Designing a minibinder against GlcG

The target is the GlcG protein, or possibly one domain of it. The binding site is a largely nonpolar patch of helix surface, bordered by charged side chains and a neighboring loop and strand.

Target sequence: MAGKVFRSSVKISRAQARQIVDGAFAMARARDMDPLTAFVMDGGGNMIAAEREDGCAPLRLPVSRGKAFAALGNGASSRTVGERNELRPAFLASVAAAADGQFVPVAGGVLILDLNDEVIGAVGISGASSDEDEQVAIAGIEAAGFKVGTAPD

The starting design is a helical minibinder of 88 residues: SFVTGILVFNFSKNPKARAEALQTVRRELEATRDDPPAQKQLLEQAYRALERYKKEAPDAVKEVLRIAIEEAGDTDIGKKLRKLLGSI

From the binder's first helix, Val3 meets target Ala143, Leu7 lies against target Met27 and Ala139, and Phe11 covers target Met27, Ala30 and Arg31. From its third helix, Arg52 touches target Ile138 and forms a salt bridge with target Glu142, Tyr53 rests on target Met27, and Glu56 pairs with target Arg31.

All structures and binding effects here are model predictions, and experiments might show otherwise. Each candidate mutates the working design, the best binder so far, and is compared with it.

The first candidate combines Thr4→Ile, Gln45→Met and Tyr53→Arg, and is predicted to strengthen binding. Ile4 settles against target Gly23, Ala26 and Ala143, which threonine only grazed, and Met45 closes on target Gly145. Arg53 trades the tyrosine's contact with target Met27 for a salt bridge to target Glu142, while binder Arg52 loses some packing there. Both nonpolar coverage and charge pairing may contribute. All three mutations enter the working design.

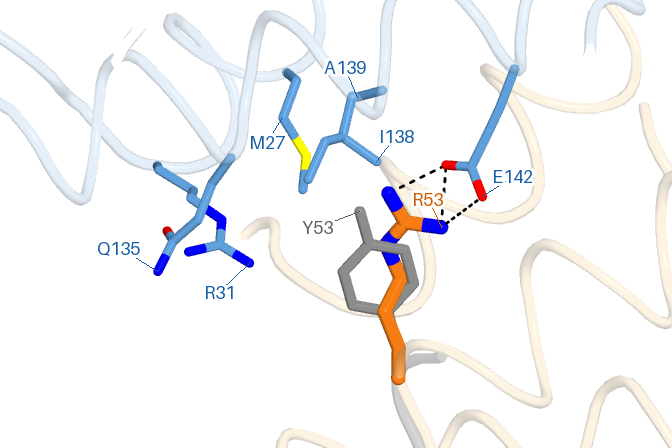
Tyr53→Arg, with the old side chain gray, the new one orange, and target residues including Met27 and Glu142 blue. Here and below, any dashes link polar atoms that lie close in one sampled model; some don't hold up in repeat predictions, and the text doesn't count them.

Ser12→Pro with Arg53→Tyr is computed to be strongly unfavorable. The model cannot place this binder reliably. Ser12 sat in a loop at the edge of target Ala30, and Arg53 paired with target Glu142. Tyrosine removes that charge and proline may distort the loop, but their shares cannot be separated.

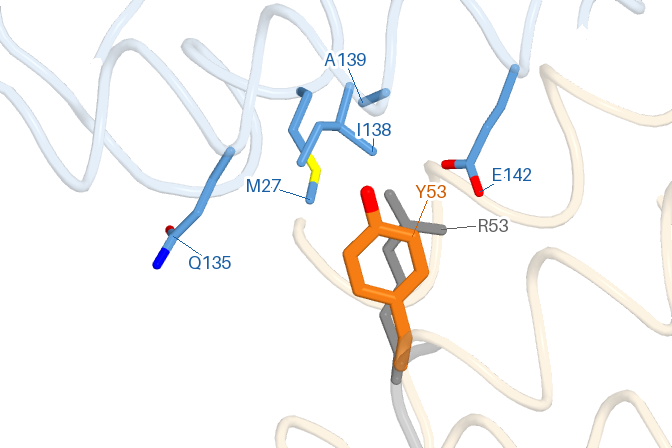
Arg53→Tyr, overlaid on the working design's pose, near target Met27 and Glu142.

With Ser12→Leu and Arg52→Met, the design is far less likely to bind, by the model. No dependable pose emerges. Arg52 lay along target Ile138 and Val148 while pairing with target Glu142. Methionine could mimic its nonpolar stem but not its charge, and the loop mutation may also matter.

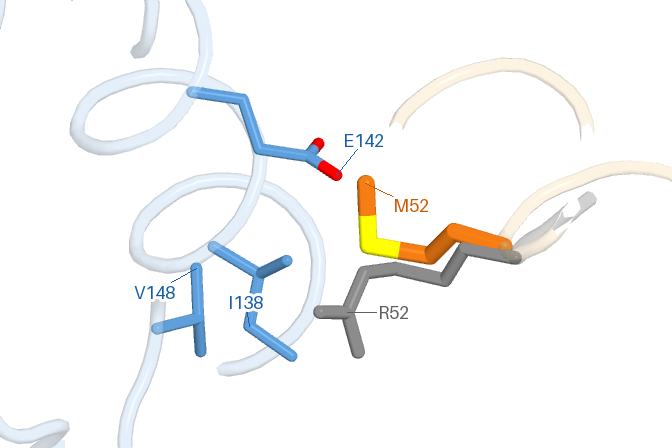
Arg52→Met, overlaid on the working design's pose, beside target Ile138, Glu142 and Val148.

Arg53→Ala alone is predicted to weaken binding. Alanine loses the salt bridge to target Glu142 and makes no lasting contact. Nearby, binder Arg52 regains packing against that glutamate, Val3 loses it, and Ile4 shifts from target Ala143 to target Asp22. The bridge may therefore also help seat the first helix.

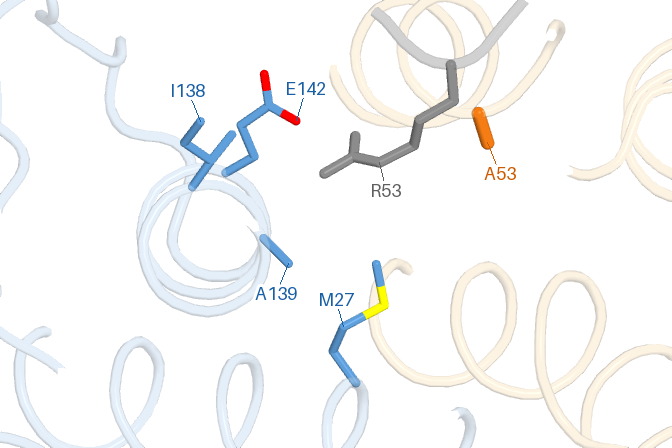
Arg53→Ala near target Met27, Ile138, Ala139 and Glu142.

The modelled interaction gets weaker with Val8→Trp, in the first helix. Valine only brushed target Ala30, whereas tryptophan lies against target Arg29 and Ala30 and hydrogen-bonds to the backbone of target Ala26. These added contacts do not explain the result, though the large ring may be awkward to accommodate.

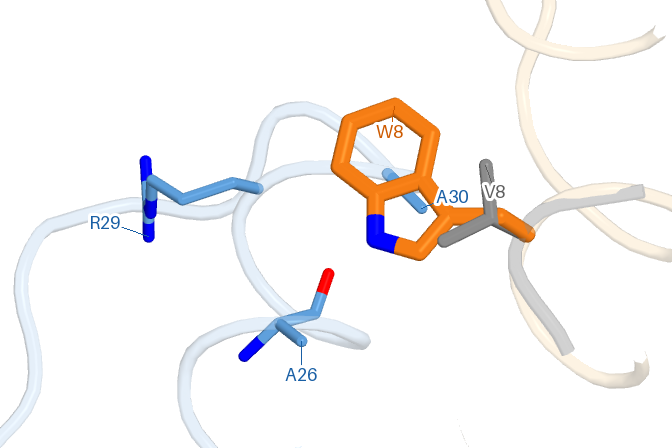
Val8→Trp beside target Ala26, Arg29 and Ala30.

Arg52→Lys is predicted to be very harmful. Although the positive charge remains, the binder has no reliable placement. Charge alone thus seems insufficient: arginine's longer reach and flat, branched tip may be what lets it engage target Glu142 while resting on target Ile138 and Val148.

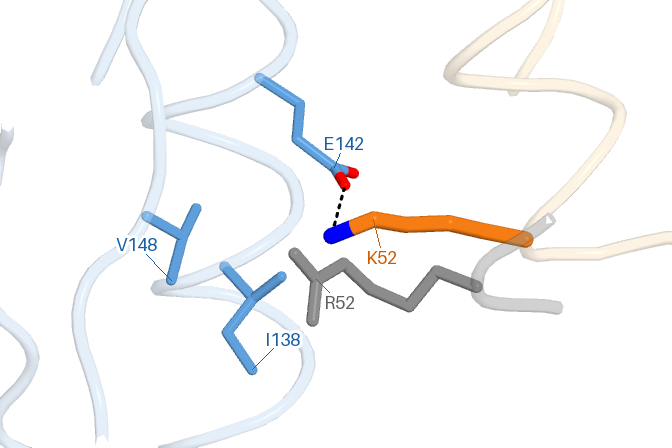
Arg52→Lys with target Ile138, Glu142 and Val148.

Together, Ile4→Gln, Phe11→Glu and Arg52→Leu are predicted to weaken binding greatly. The pose becomes uncertain. Polar groups replace the nonpolar ones that covered target Gly23, Ala26, Ala143 and Met27, and leucine cannot form a salt bridge with target Glu142. Any of these could be responsible.

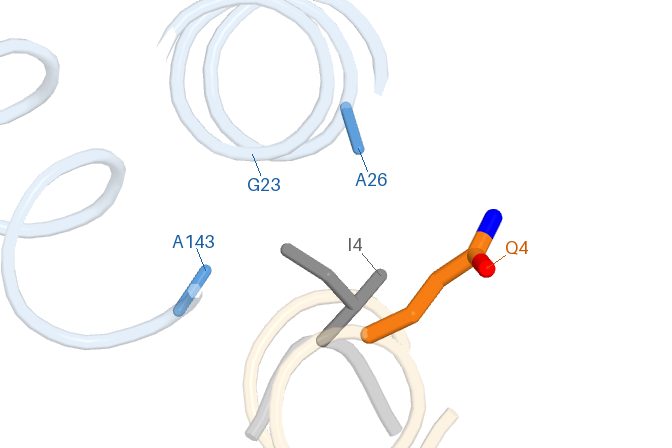
Ile4→Gln, overlaid on the working design's pose, near target Gly23, Ala26 and Ala143.

A candidate carrying Val3→Ala, Arg48→Glu and Arg52→Val is much less likely to bind, by the model. No trustworthy complex results. Alanine shortens a side chain that touched target Glu142 and Ala143, Glu48 could put like charge near that glutamate, and valine removes the bridge from binder Arg52. Individual effects remain unresolved.

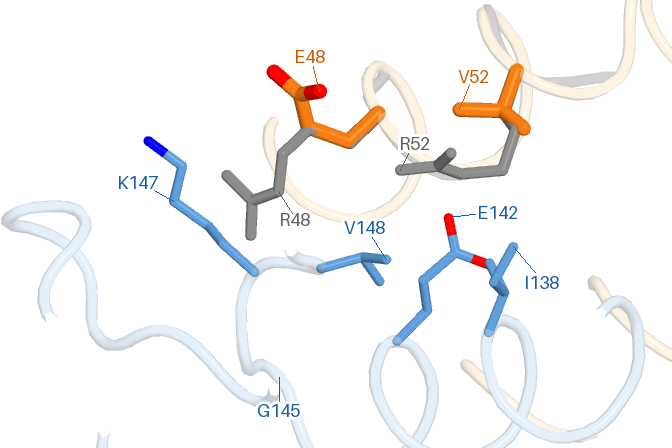
Arg48→Glu and Arg52→Val, overlaid on the working design's pose, near target Glu142, Gly145, Lys147 and Val148.

Val8→Ile with Ala68→Leu is computed to be favorable. Isoleucine makes fuller contact with target Ala30, and binder Ile4 shifts from target Ala26 to target Ala139. Leu68, in the fourth helix, has no stable contact with the target, so any contribution probably comes through the binder's fold. Neither is tested alone, and both are carried forward.

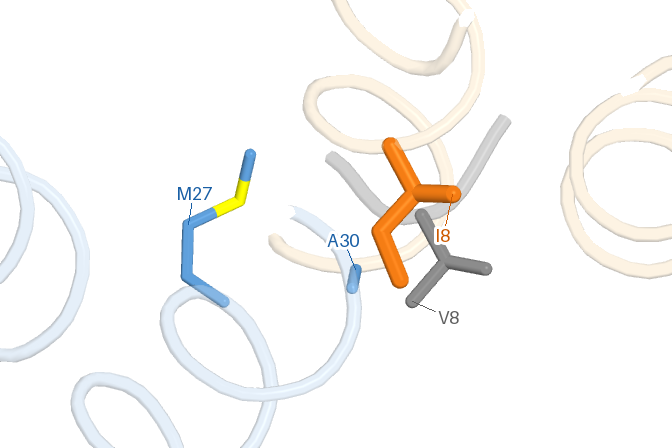
Val8→Ile beside target Met27 and Ala30.

With Ile8→Tyr, Phe11→Asp and Met45→Asn, the modelled interaction gets much weaker. Tyr8 still meets target Ala30, Asp11 forms a salt bridge with target Arg31, and binder Arg48 gains a hydrogen bond to the backbone of target Gly145. However, the ring covering target Met27 is gone, and Asn45 scarcely reaches target Gly145. The new polar contacts apparently cannot repay the lost packing.

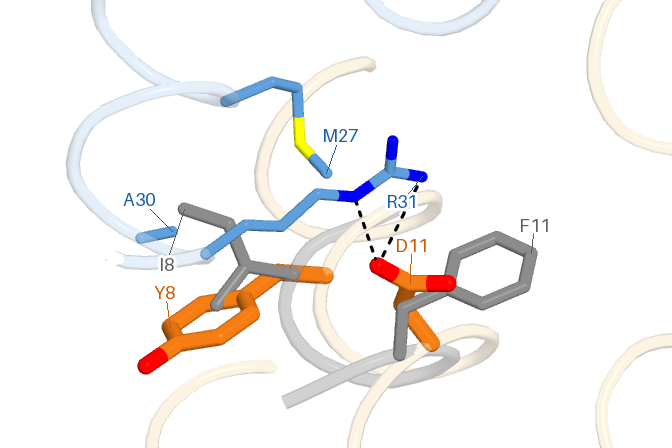
Phe11→Asp and Ile8→Tyr with target Met27, Ala30 and Arg31.

Ala17→Ile, in the second helix, is predicted to be helpful. Neither side chain holds a contact with the target, but binder Ile8 now reaches target Met27, and binder Arg48 hydrogen-bonds to the backbone of target Gly145. The larger residue may adjust how the binder's helices sit together. It joins the working design.

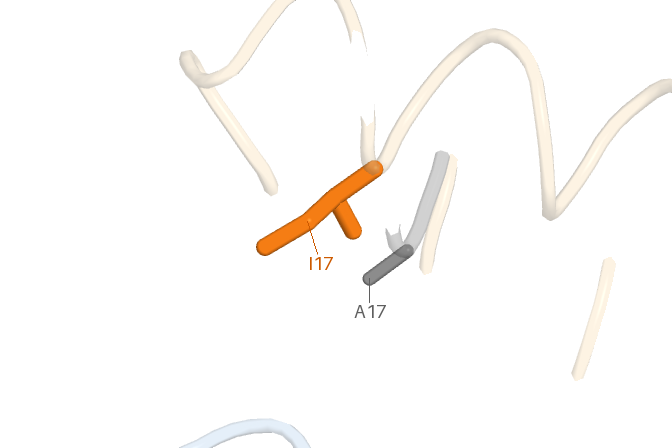
Ala17→Ile in the binder, with no target residue close enough to draw.

Ala49→Gly is computed to be highly unfavorable. Alanine only skimmed target Glu142, yet without it the model finds no convincing pose. So light a contact hardly explains the loss. More plausibly, flexible glycine unsettles the third helix, which presents binder Arg48, Arg52 and Arg53.

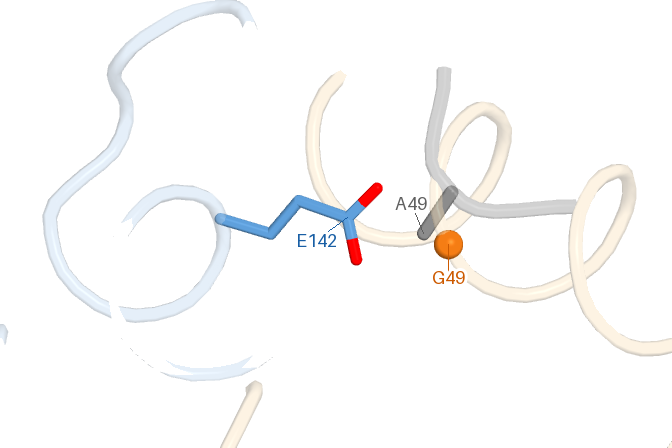
Ala49→Gly beside target Glu142.

Gly5→Ala makes the design more likely to bind, by the model. Neither residue contacts the target consistently, so the interface offers no explanation. Alanine favors helices more than glycine does and may steady the first helix. The working design takes it up.

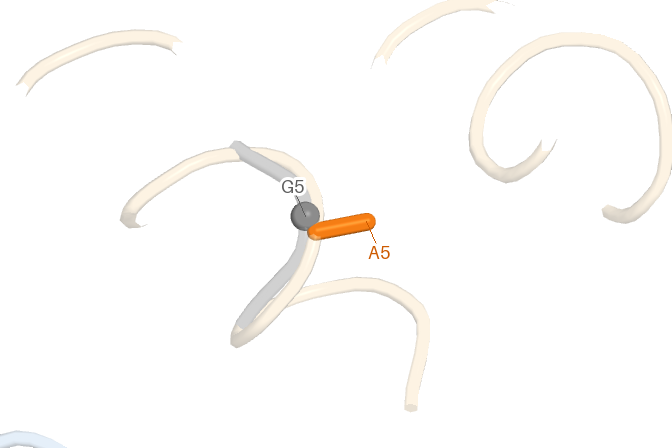
Gly5→Ala in the binder, with no target residue near enough to show.

The combination of Ile4→Met, Leu7→Glu and Ala49→Gly is predicted to weaken binding sharply. The binder's placement is unresolved. Glutamate brings charge to where leucine covered target Met27 and Ala139, and methionine reshapes the contact with target Gly23, Ala139 and Ala143. Since Gly49 was already very costly alone, little can be concluded about the other two.

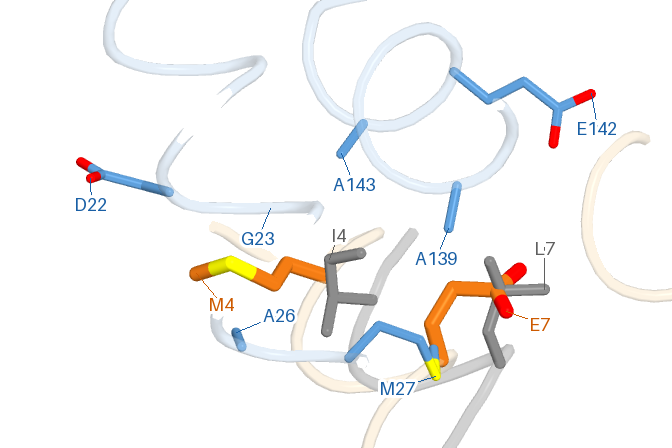
Ile4→Met and Leu7→Glu near target Gly23, Met27, Ala139 and Ala143.

Ile4→Glu, Leu7→Phe and Ile8→Lys are together predicted to be very harmful. Phe7 keeps leucine's partners, but Glu4 leaves target Gly23, Ala139 and Ala143 for target Asp22 and Ala26, and Lys8 gives up target Met27 and Ala30. Binder Arg48 loses its hold on target Gly145 and Lys147, while binder Arg53 approaches the like-charged target Arg31. Charges on the nonpolar face probably displace the binder.

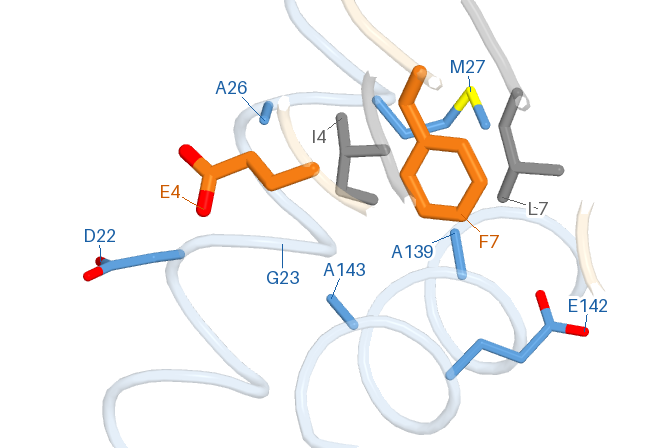
Ile4→Glu and Leu7→Phe near target Asp22, Ala26, Met27 and Ala139.

With Phe11→Asn alone, the modelled interaction gets weaker. Asparagine still touches target Met27 but loses target Arg31. This suggests that the broad aromatic ring is useful because it spans both the methionine and the arginine.

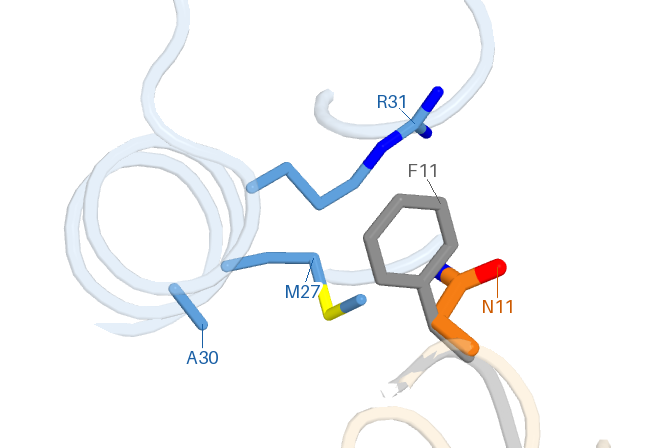
Phe11→Asn beside target Met27, Ala30 and Arg31.

Pairing Ile4→Val with Ile8→Asn is computed to be strongly unfavorable. Val4 keeps target Gly23 but loses target Ala139 and Ala143, and Asn8 only grazes target Met27 and Ala30. Binder Phe11 also slips off target Met27, although binder Ile17 now meets target Ala30. The shorter and more polar side chains seem to leave the patch poorly covered.

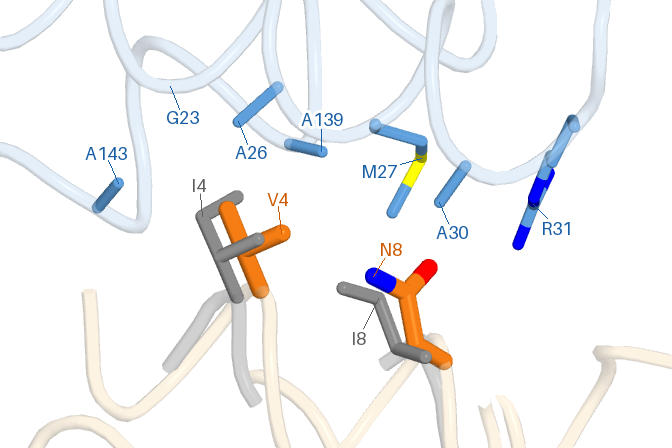
Ile4→Val and Ile8→Asn near target Gly23, Met27, Ala30, Ala139 and Ala143.

The best design overall carries Thr4→Ile, Gly5→Ala, Val8→Ile, Ala17→Ile, Gln45→Met, Tyr53→Arg and Ala68→Leu. It is predicted to bind far more strongly than the starting design, and its interface is modelled with confidence.

Its sequence is: SFVIAILIFNFSKNPKIRAEALQTVRRELEATRDDPPAQKQLLEMAYRALERRKKEAPDAVKEVLRILIEEAGDTDIGKKLRKLLGSI

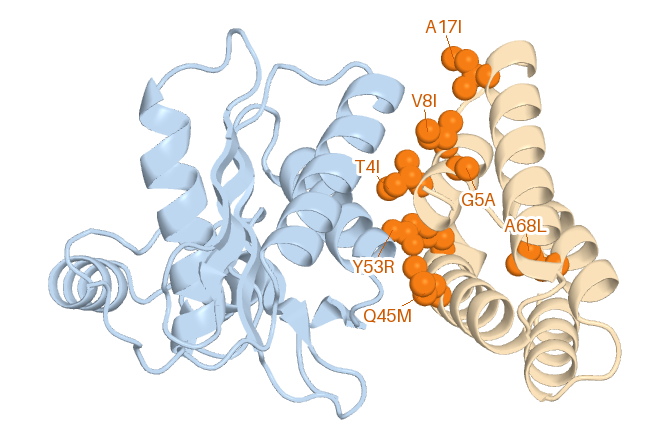
The whole final complex, with the target pale blue, the binder pale orange, and side chains that differ from the start as orange spheres.

Against this target, the predictions favor a nonpolar helix face, here binder Val3, Ile4, Leu7, Ile8 and Phe11, laid over target Gly23, Met27, Ala30, Ala139 and Ala143. Isoleucine appears to suit positions 4 and 8, though that evidence comes from combined mutations, and an aromatic ring suits position 11. On the third helix, the predictions favor arginines at 52 and 53 paired with target Glu142, with even lysine a poor substitute at 52. Binder Met45 and Arg48 extend the interface to target Gly145. Away from the main contacts, alanine is favored at 5 and 49, and isoleucine at 17.

The predictions argue against glycine at those two helical sites, tryptophan at 8, polar or charged side chains on the nonpolar face, and removing either arginine that pairs with target Glu142. In these models, a new hydrogen bond or salt bridge is a poor trade when it comes with a loss of packing around target Met27 at position 11.